How does a binder grip a surface where greasy rings sit among polar side chains and exposed backbone? This site on an isomerase from Catenulispora mixes phenylalanines, valines and a leucine with an arginine, a histidine and other polar residues. Covering the nonpolar groups is generally favorable, but polar groups that lose their water need new partners.

Target sequence: MTYYADLTPYEFLPDTVPDGTELLNVGWLELGQEFPTGPTDPEFLTNLITLAADHVTAVTRGFHTCRLPHRFEDNFQFGAVYGSRLLFLGHAEIRVTAADGRCLAAPTLVVHYVRDHAYLPPDPFLEAVRAMRVAGR

Starting nanobody sequence: QWQLVESGGGLVQAGGSLRLSCTASGFTFSDYFVGWYRQTAGNEREWVAFILDGGITYYADSVKGRFTISRDNAKNTVYLQMNSLKPEDTAVYYCAAYDYESNSLSWGQGTPVTVSS

The two are predicted to dock like this:
Amino acid sequence: MTYYADLTPYEFLPDTVPDGTELLNVGWLELGQEFPTGPTDPEFLTNLITLAADHVTAVTRGFHTCRLPHRFEDNFQFGAVYGSRLLFLGHAEIRVTAADGRCLAAPTLVVHYVRDHAYLPPDPFLEAVRAMRVAGR
Amino acid sequence: QWQLVESGGGLVQAGGSLRLSCTASGFTFSDYFVGWYRQTAGNEREWVAFILDGGITYYADSVKGRFTISRDNAKNTVYLQMNSLKPEDTAVYYCAAYDYESNSLSWGQGTPVTVSS
């Protein structure tokens, strides 16, 4: 897993960044790196899963895996249920536009981090996901 | 180029057991997420169970505790052991392999399972 601190400049796949776009990291977690924790509302998680299902970009070969300590049974760490579908997490990104116009990129593994590790993303990401503001639209 | 072939379906009474097999040719299971879906007439295919390259398994809530997925890498085969079968398990069962390069599932032809009450 490649670690980037939240709201730092995106570096993972630079060729996928549209010209003139300021793209910032969200949710690029790793073992041994602190991250904010706290509750998120159910609408945020629902929207996040919808984005991971229908609005991904930067698809890669291979998967990012979760290396964080697990406090629960190791269920669905690589997946999320979306209706009758099983989504596989860790090989794509969710990109959204914050209210201030900055673009934010999260790995799809952020669904697992929020759901199972109580990761609390920064406020600009929470707002953009609740608004379903997909980047590049 | 590559194929998934299911076998082991059939008719069984409620409470009975079946073992499904899926053999791959043209690729190696250990490099893919492999598992099972099922479909009833008029409905979308629904996922049942998956096994990852590290041996980690996932099950749909409706089958957890009754079904067990496993693999035999030497035979390039994945199995679904189905116990305590219910009429609701009646479906065509499809083997699926997740191809992360194309971000899509590849399917076998399906094997019918009928569970009579």

All structures and binding effects here are computed, and would need experiments to confirm them. Numbering runs sequentially along each chain, without an antibody scheme, and mutations always belong to the binder.

The starting nanobody lays framework W47 and CDR2 against target F76, F78, V81, L86 and F88, while CDR3 reaches target R61, F63 and H91. It is our first reference, the design each variant is built from and compared with until one scores above it.

What happens with I56K+Y98I?

Result: The variant is a poorer predicted binder. In the reference, I56 in CDR2 only grazes target F78, while Y98 in CDR3 lies against target F63 and F88 and hydrogen-bonds to H91. Isoleucine has neither ring nor hydroxyl, a plausible cost, but the variant has no reliable pose to check.

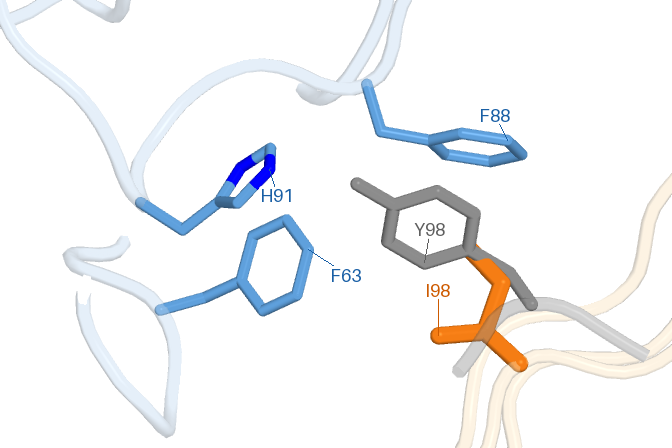
Y98I is overlaid on the earlier pose near target F63, F88 and H91, with the old side chain gray, the new one orange and target residues blue. Each close-up shows one of several predicted models, with close polar atoms joined by dashes; the discussion ignores those that don't recur across predictions.

How does Y58H+Y98F compare?

Result: It scores below the reference. Y58 in CDR2 normally touches target N75, F76 and F78 and hydrogen-bonds to the Q77 backbone. Histidine is smaller and more polar, while F98 lacks the hydroxyl that bonds to target H91. The modelled complex is uncertain, and either mutation could be responsible.

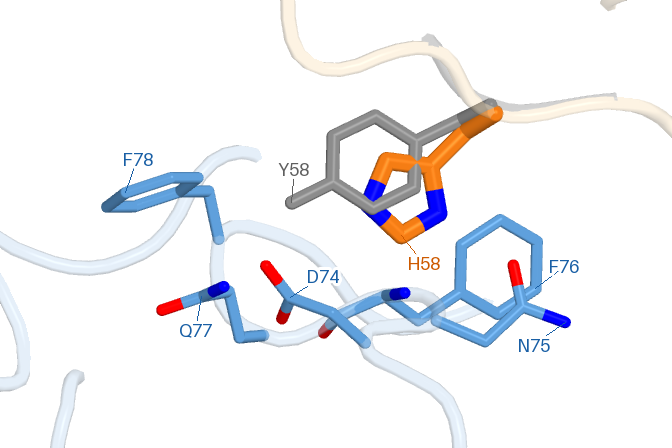
Y58H is overlaid on the earlier pose beside target N75, F76, Q77 and F78.

What about I56L+Y100D?

Result: The pair is predicted to diminish binding. Leucine keeps position 56 nonpolar, but aspartate puts a charge where the CDR3 ring of Y100 rests on target G62 and F63. Burying that charge may be costly, though no dependable pose supports the inference.

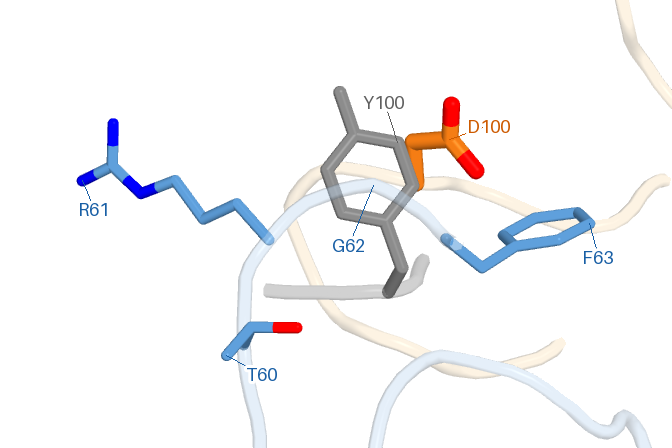
Y100D is shown with target R61, G62 and F63.

What does Y58L+L105F do?

Result: This is a far better predicted binder and becomes the reference. L58 gives up target F78 and the Q77 hydrogen bond, keeps N75 and F76, and reaches L86. In CDR3, F105 meets target F88, where leucine had no stable contact. Framework Y37 also gains a hydrogen bond to the target L86 backbone, while Y98 leaves target F63. Better packing along the target strand may explain the gain, but neither mutation is isolated.

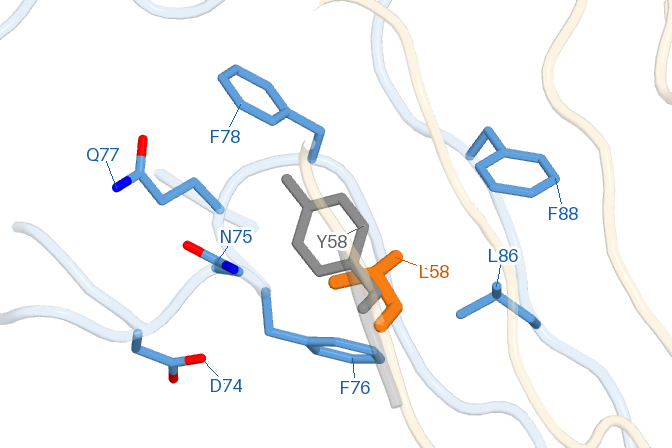
Y58L appears among target N75, F76, Q77, F78 and L86.

With L58 and F105 in place, how does F50S+E101P fare?

Result: It is expected to be a much weaker binder. The reference sets F50 in CDR2 against target L86 and F88, and E101 in CDR3 against target R61. Serine probably leaves a hydrophobic gap, while proline removes a charge and constrains the loop. The variant cannot be placed with confidence.

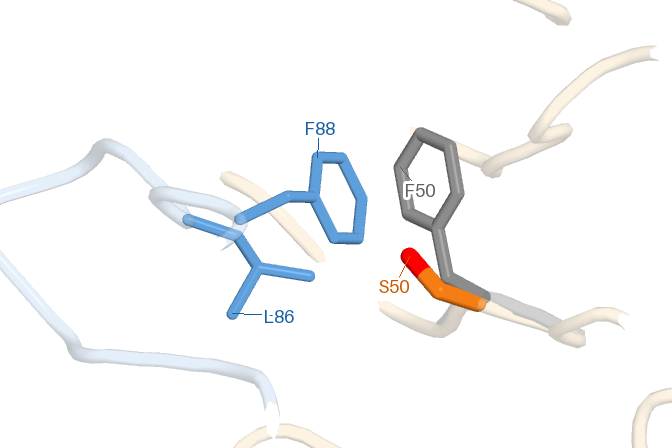
F50S is superimposed on the earlier pose next to target L86 and F88.

And Y100R+E101P?

Result: Predicted binding is about the same, so the reference stays. R100 keeps tyrosine's contact with target F63 and adds H91, and P101 still touches target R61. Proline is tolerated here, which points toward F50S as the main problem in the previous variant.

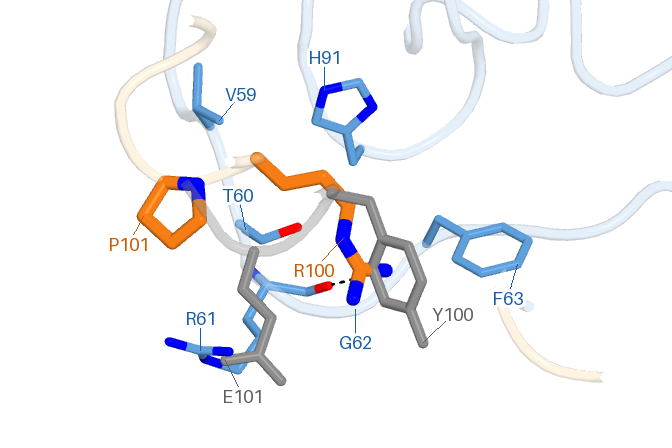
Y100R and E101P are drawn with target R61, F63 and H91.

Where does T57Y+L58Q land?

Result: It scores below the reference. In CDR2, the backbone hydrogen bond from T57 to target N75 gives way to glancing contacts with N75 and F78. Q58 touches target F76 and F78 but loses N75 and L86. The nanobody shifts, and framework Y37 and R45 lose hydrogen bonds to target L86 and S84, so the cost may extend beyond the mutated loop.

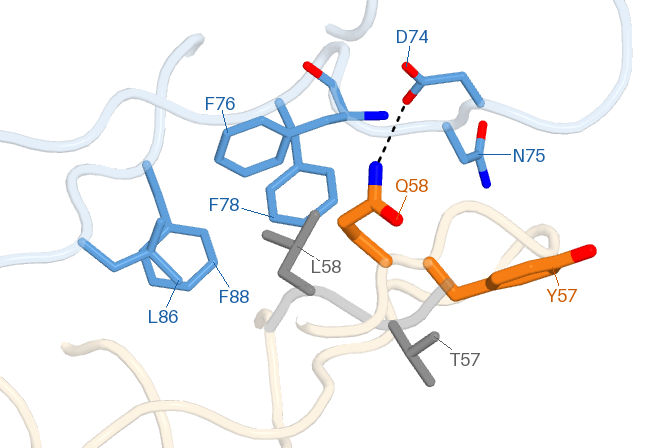
T57Y and L58Q are shown near target N75, F76, F78 and L86.

What is the effect of F33Y+F50H?

Result: These mutations are predicted to diminish binding sharply. F33 in CDR1 ordinarily contacts target F63 and F88, and F50 covers target L86 and F88. Both replacements keep a ring but bring polar atoms to a greasy patch. That is a likely penalty, although no trustworthy pose emerges.

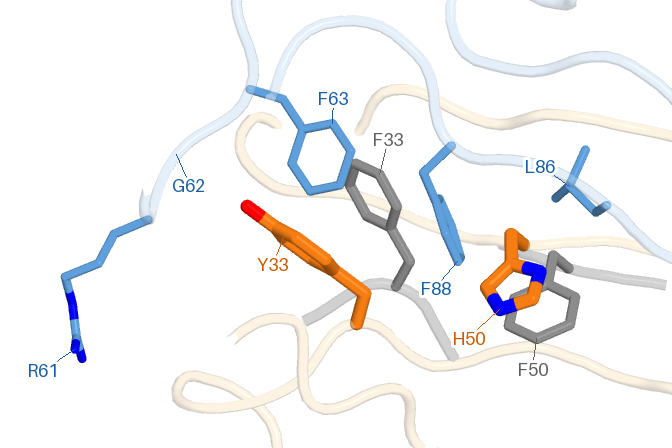
F33Y and F50H appear with target F63, L86 and F88.

How about I56N+L58Y?

Result: The variant is a far poorer predicted binder, with no well-defined placement. In the reference, I56 lies against target N75 and F78, and asparagine offers less nonpolar surface for that job. Tyrosine at 58 may also disturb the fit that leucine makes with target L86.

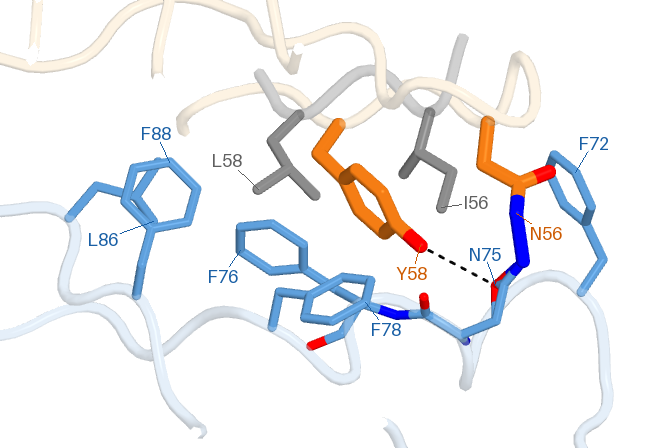
I56N and L58Y are drawn beside target N75, F76, F78 and L86.

What if the pair is F29L+L58Y?

Result: A weaker binder is expected. Position 29 in CDR1 makes no lasting target contact with either side chain. Y58 keeps target L86 but trades N75 and F76 for G79, bonding to its backbone. The pose moves, and framework Y37 and E44 lose their hydrogen bonds to the target. Tyrosine seems the likelier cause, though F29L could act indirectly.

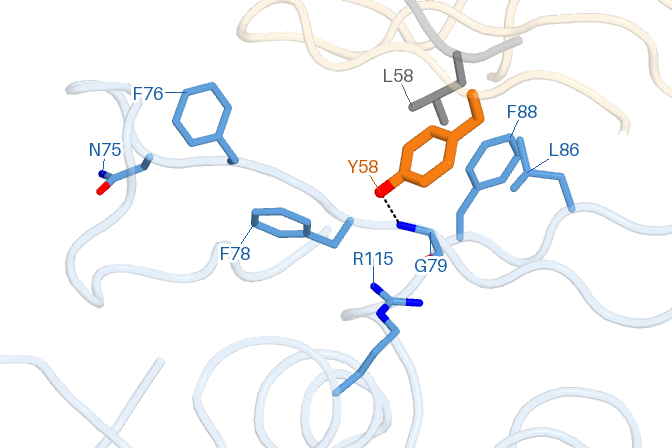
L58Y is shown with target N75, F76, G79 and L86.

What comes of Y98G+Y100F?

Result: It scores far below the reference. Glycine deletes the side chain that contacts target F88 and hydrogen-bonds to H91, and may loosen CDR3. Y100F keeps a ring that could still meet target F63, making Y98G the stronger suspect, but the structure is too uncertain to tell.

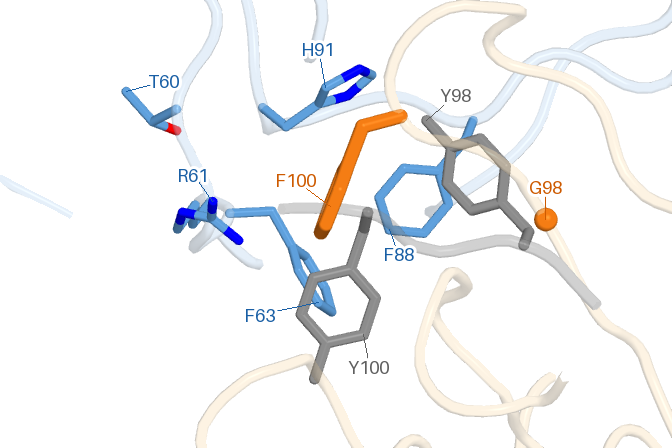
Y98G and Y100F appear near target F63, F88 and H91.

How does L52W+N103L perform?

Result: It is a poorer predicted binder. L103 in CDR3 makes fuller contact with target V56 and V59, which asparagine only brushes. In CDR2, however, W52 meets target F63 in place of leucine's partners F78 and F88. Several framework contacts also disappear, including W47 with target V81, suggesting that the bulkier ring may unsettle the fit.

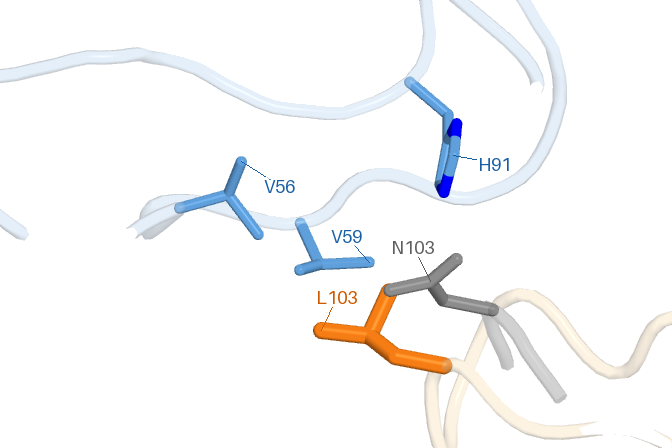
N103L is drawn with target V56, V59 and H91.

What follows from Y100S+F105L?

Result: The pair is predicted to boost binding, and both mutations enter the reference. S100 still touches target F63 and adds a hydrogen bond to the R61 backbone, which its short side chain seems well placed to reach. Returning to L105 loses the contact with target F88. The new bond plausibly outweighs that loss, although the mutations are not tested separately.

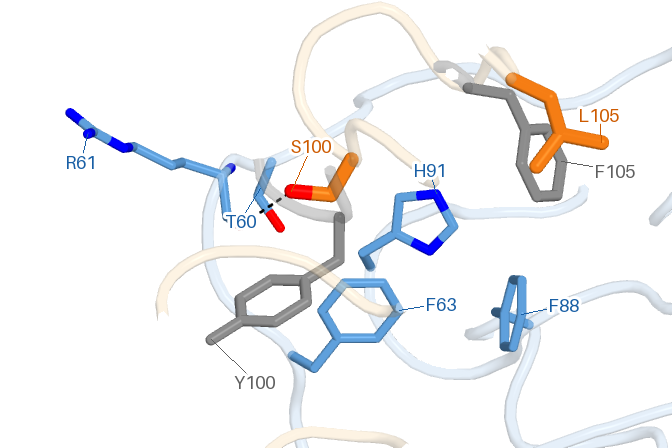
Y100S and F105L are shown with target R61, F63 and F88.

Starting from L58 and S100, what does F50W+L58S do?

Result: The variant is expected to be a much weaker binder, and its pose is unresolved. Tryptophan may crowd the space F50 fills against target L86 and F88. Serine, meanwhile, removes most of the surface that L58 presents to target N75, F76 and L86.

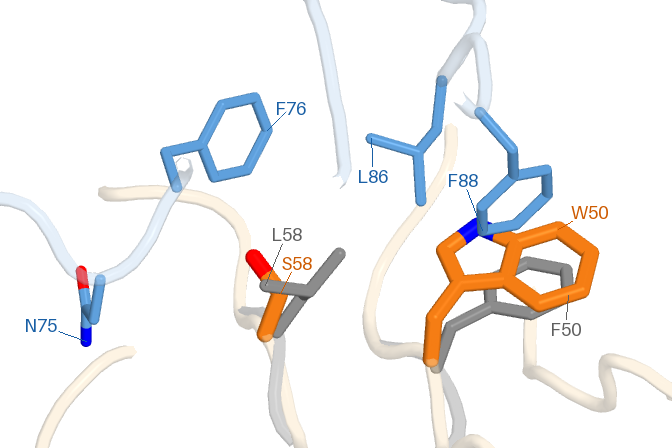
F50W and L58S are overlaid on the earlier pose near target F76, L86 and F88.

Where does L58N+Y98K stand?

Result: It scores far below the reference. Asparagine is about leucine's size but would bring an amide to target F76 and L86. Lysine replaces the ring beside target F88 with a flexible, charged chain. Both seem ill matched to nonpolar partners, though there is no convincing pose to inspect.

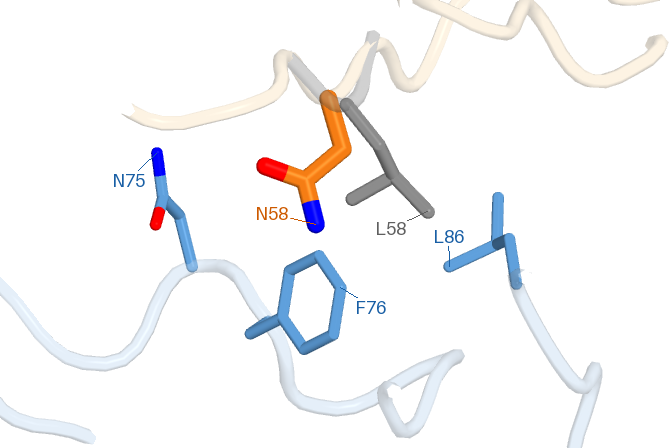
L58N is superimposed on the earlier pose beside target N75, F76 and L86.

What happens with Y98M+N103L?

Result: This is a much poorer predicted binder. Y98 and N103 both hydrogen-bond to target H91 in the reference, and the replacements could leave that histidine without a polar partner. Methionine also offers target F88 no ring. Without a reliable structure, these possible costs remain inferences.

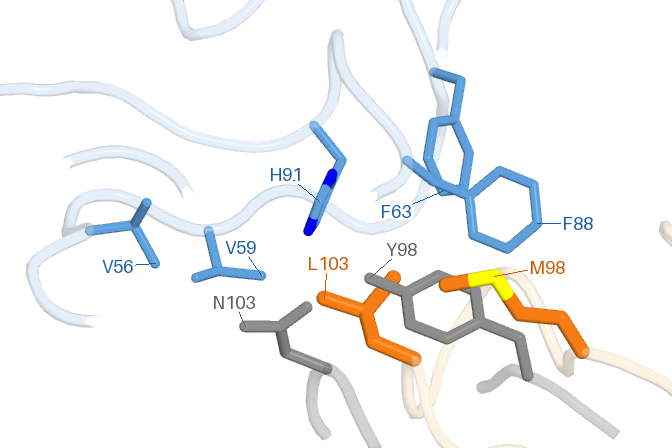
Y98M and N103L appear with target V56, V59, F88 and H91.

How does L58F+Y98F fare?

Result: It is expected to be a stronger binder and becomes the reference. F58 keeps target F76 and L86, loses N75, and adds F78 and G79. F98 gives up its hydrogen bond but rests against target F88 and H91, while N103 retains its own bond to that histidine and gains target V59. Broader hydrophobic packing is a reasonable explanation. Y98F also appears earlier with Y58H, in a poorer predicted binder, so its own contribution is unclear.

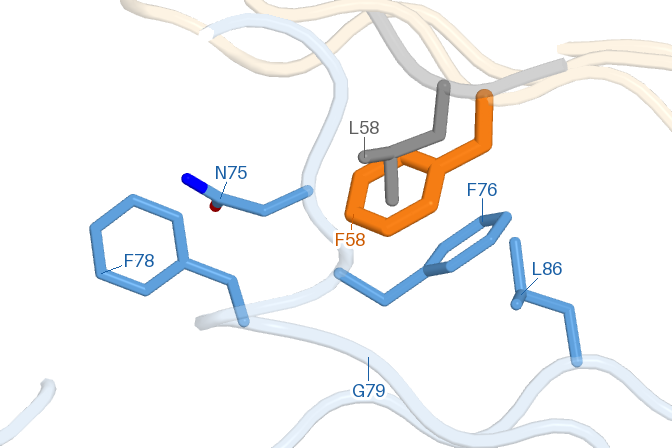
L58F is shown among target F76, F78, G79 and L86.

This last variant is the best overall. It differs from the start by Y58F+Y98F+Y100S, is a far better predicted binder, and has a confidently modelled interface.

Final sequence: QWQLVESGGGLVQAGGSLRLSCTASGFTFSDYFVGWYRQTAGNEREWVAFILDGGITFYADSVKGRFTISRDNAKNTVYLQMNSLKPEDTAVYYCAAFDSESNSLSWGQGTPVTVSS

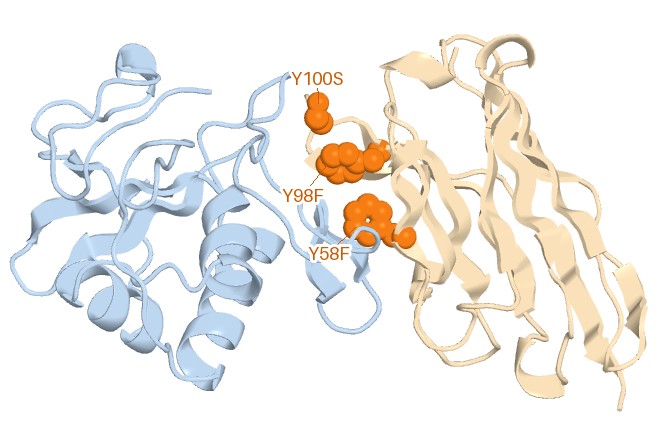
The whole final complex shows the target in pale blue and the binder in pale orange, with side chains that differ from the start as orange spheres.

For this target, the predictions favor a hydrophobic core with polar contacts around it. Binder F33, W47, F50, L52 and I56 cover target F63, F78, V81, L86 and F88. The better designs carry leucine or phenylalanine at 58, against target F76 and L86, and an aromatic ring at 98, against target F88. The hydroxyl at 98 appears dispensable in the final design, where N103 bonds to target H91.

Around that core, the favored design uses serine at 100 to reach the target R61 backbone, though arginine also seems tolerated there. E101 and framework K64 form salt bridges with target R61 and D74 respectively, while Y37, E44, R45 and W47 hydrogen-bond to target S84 or L86.

Because the mutations come in pairs, the warnings are tentative. The predictions argue against replacing F50 with something smaller, more polar or bulkier, putting polar side chains at 58, removing the ring at 98, and making loop changes that cost the framework its hydrogen bonds to the target.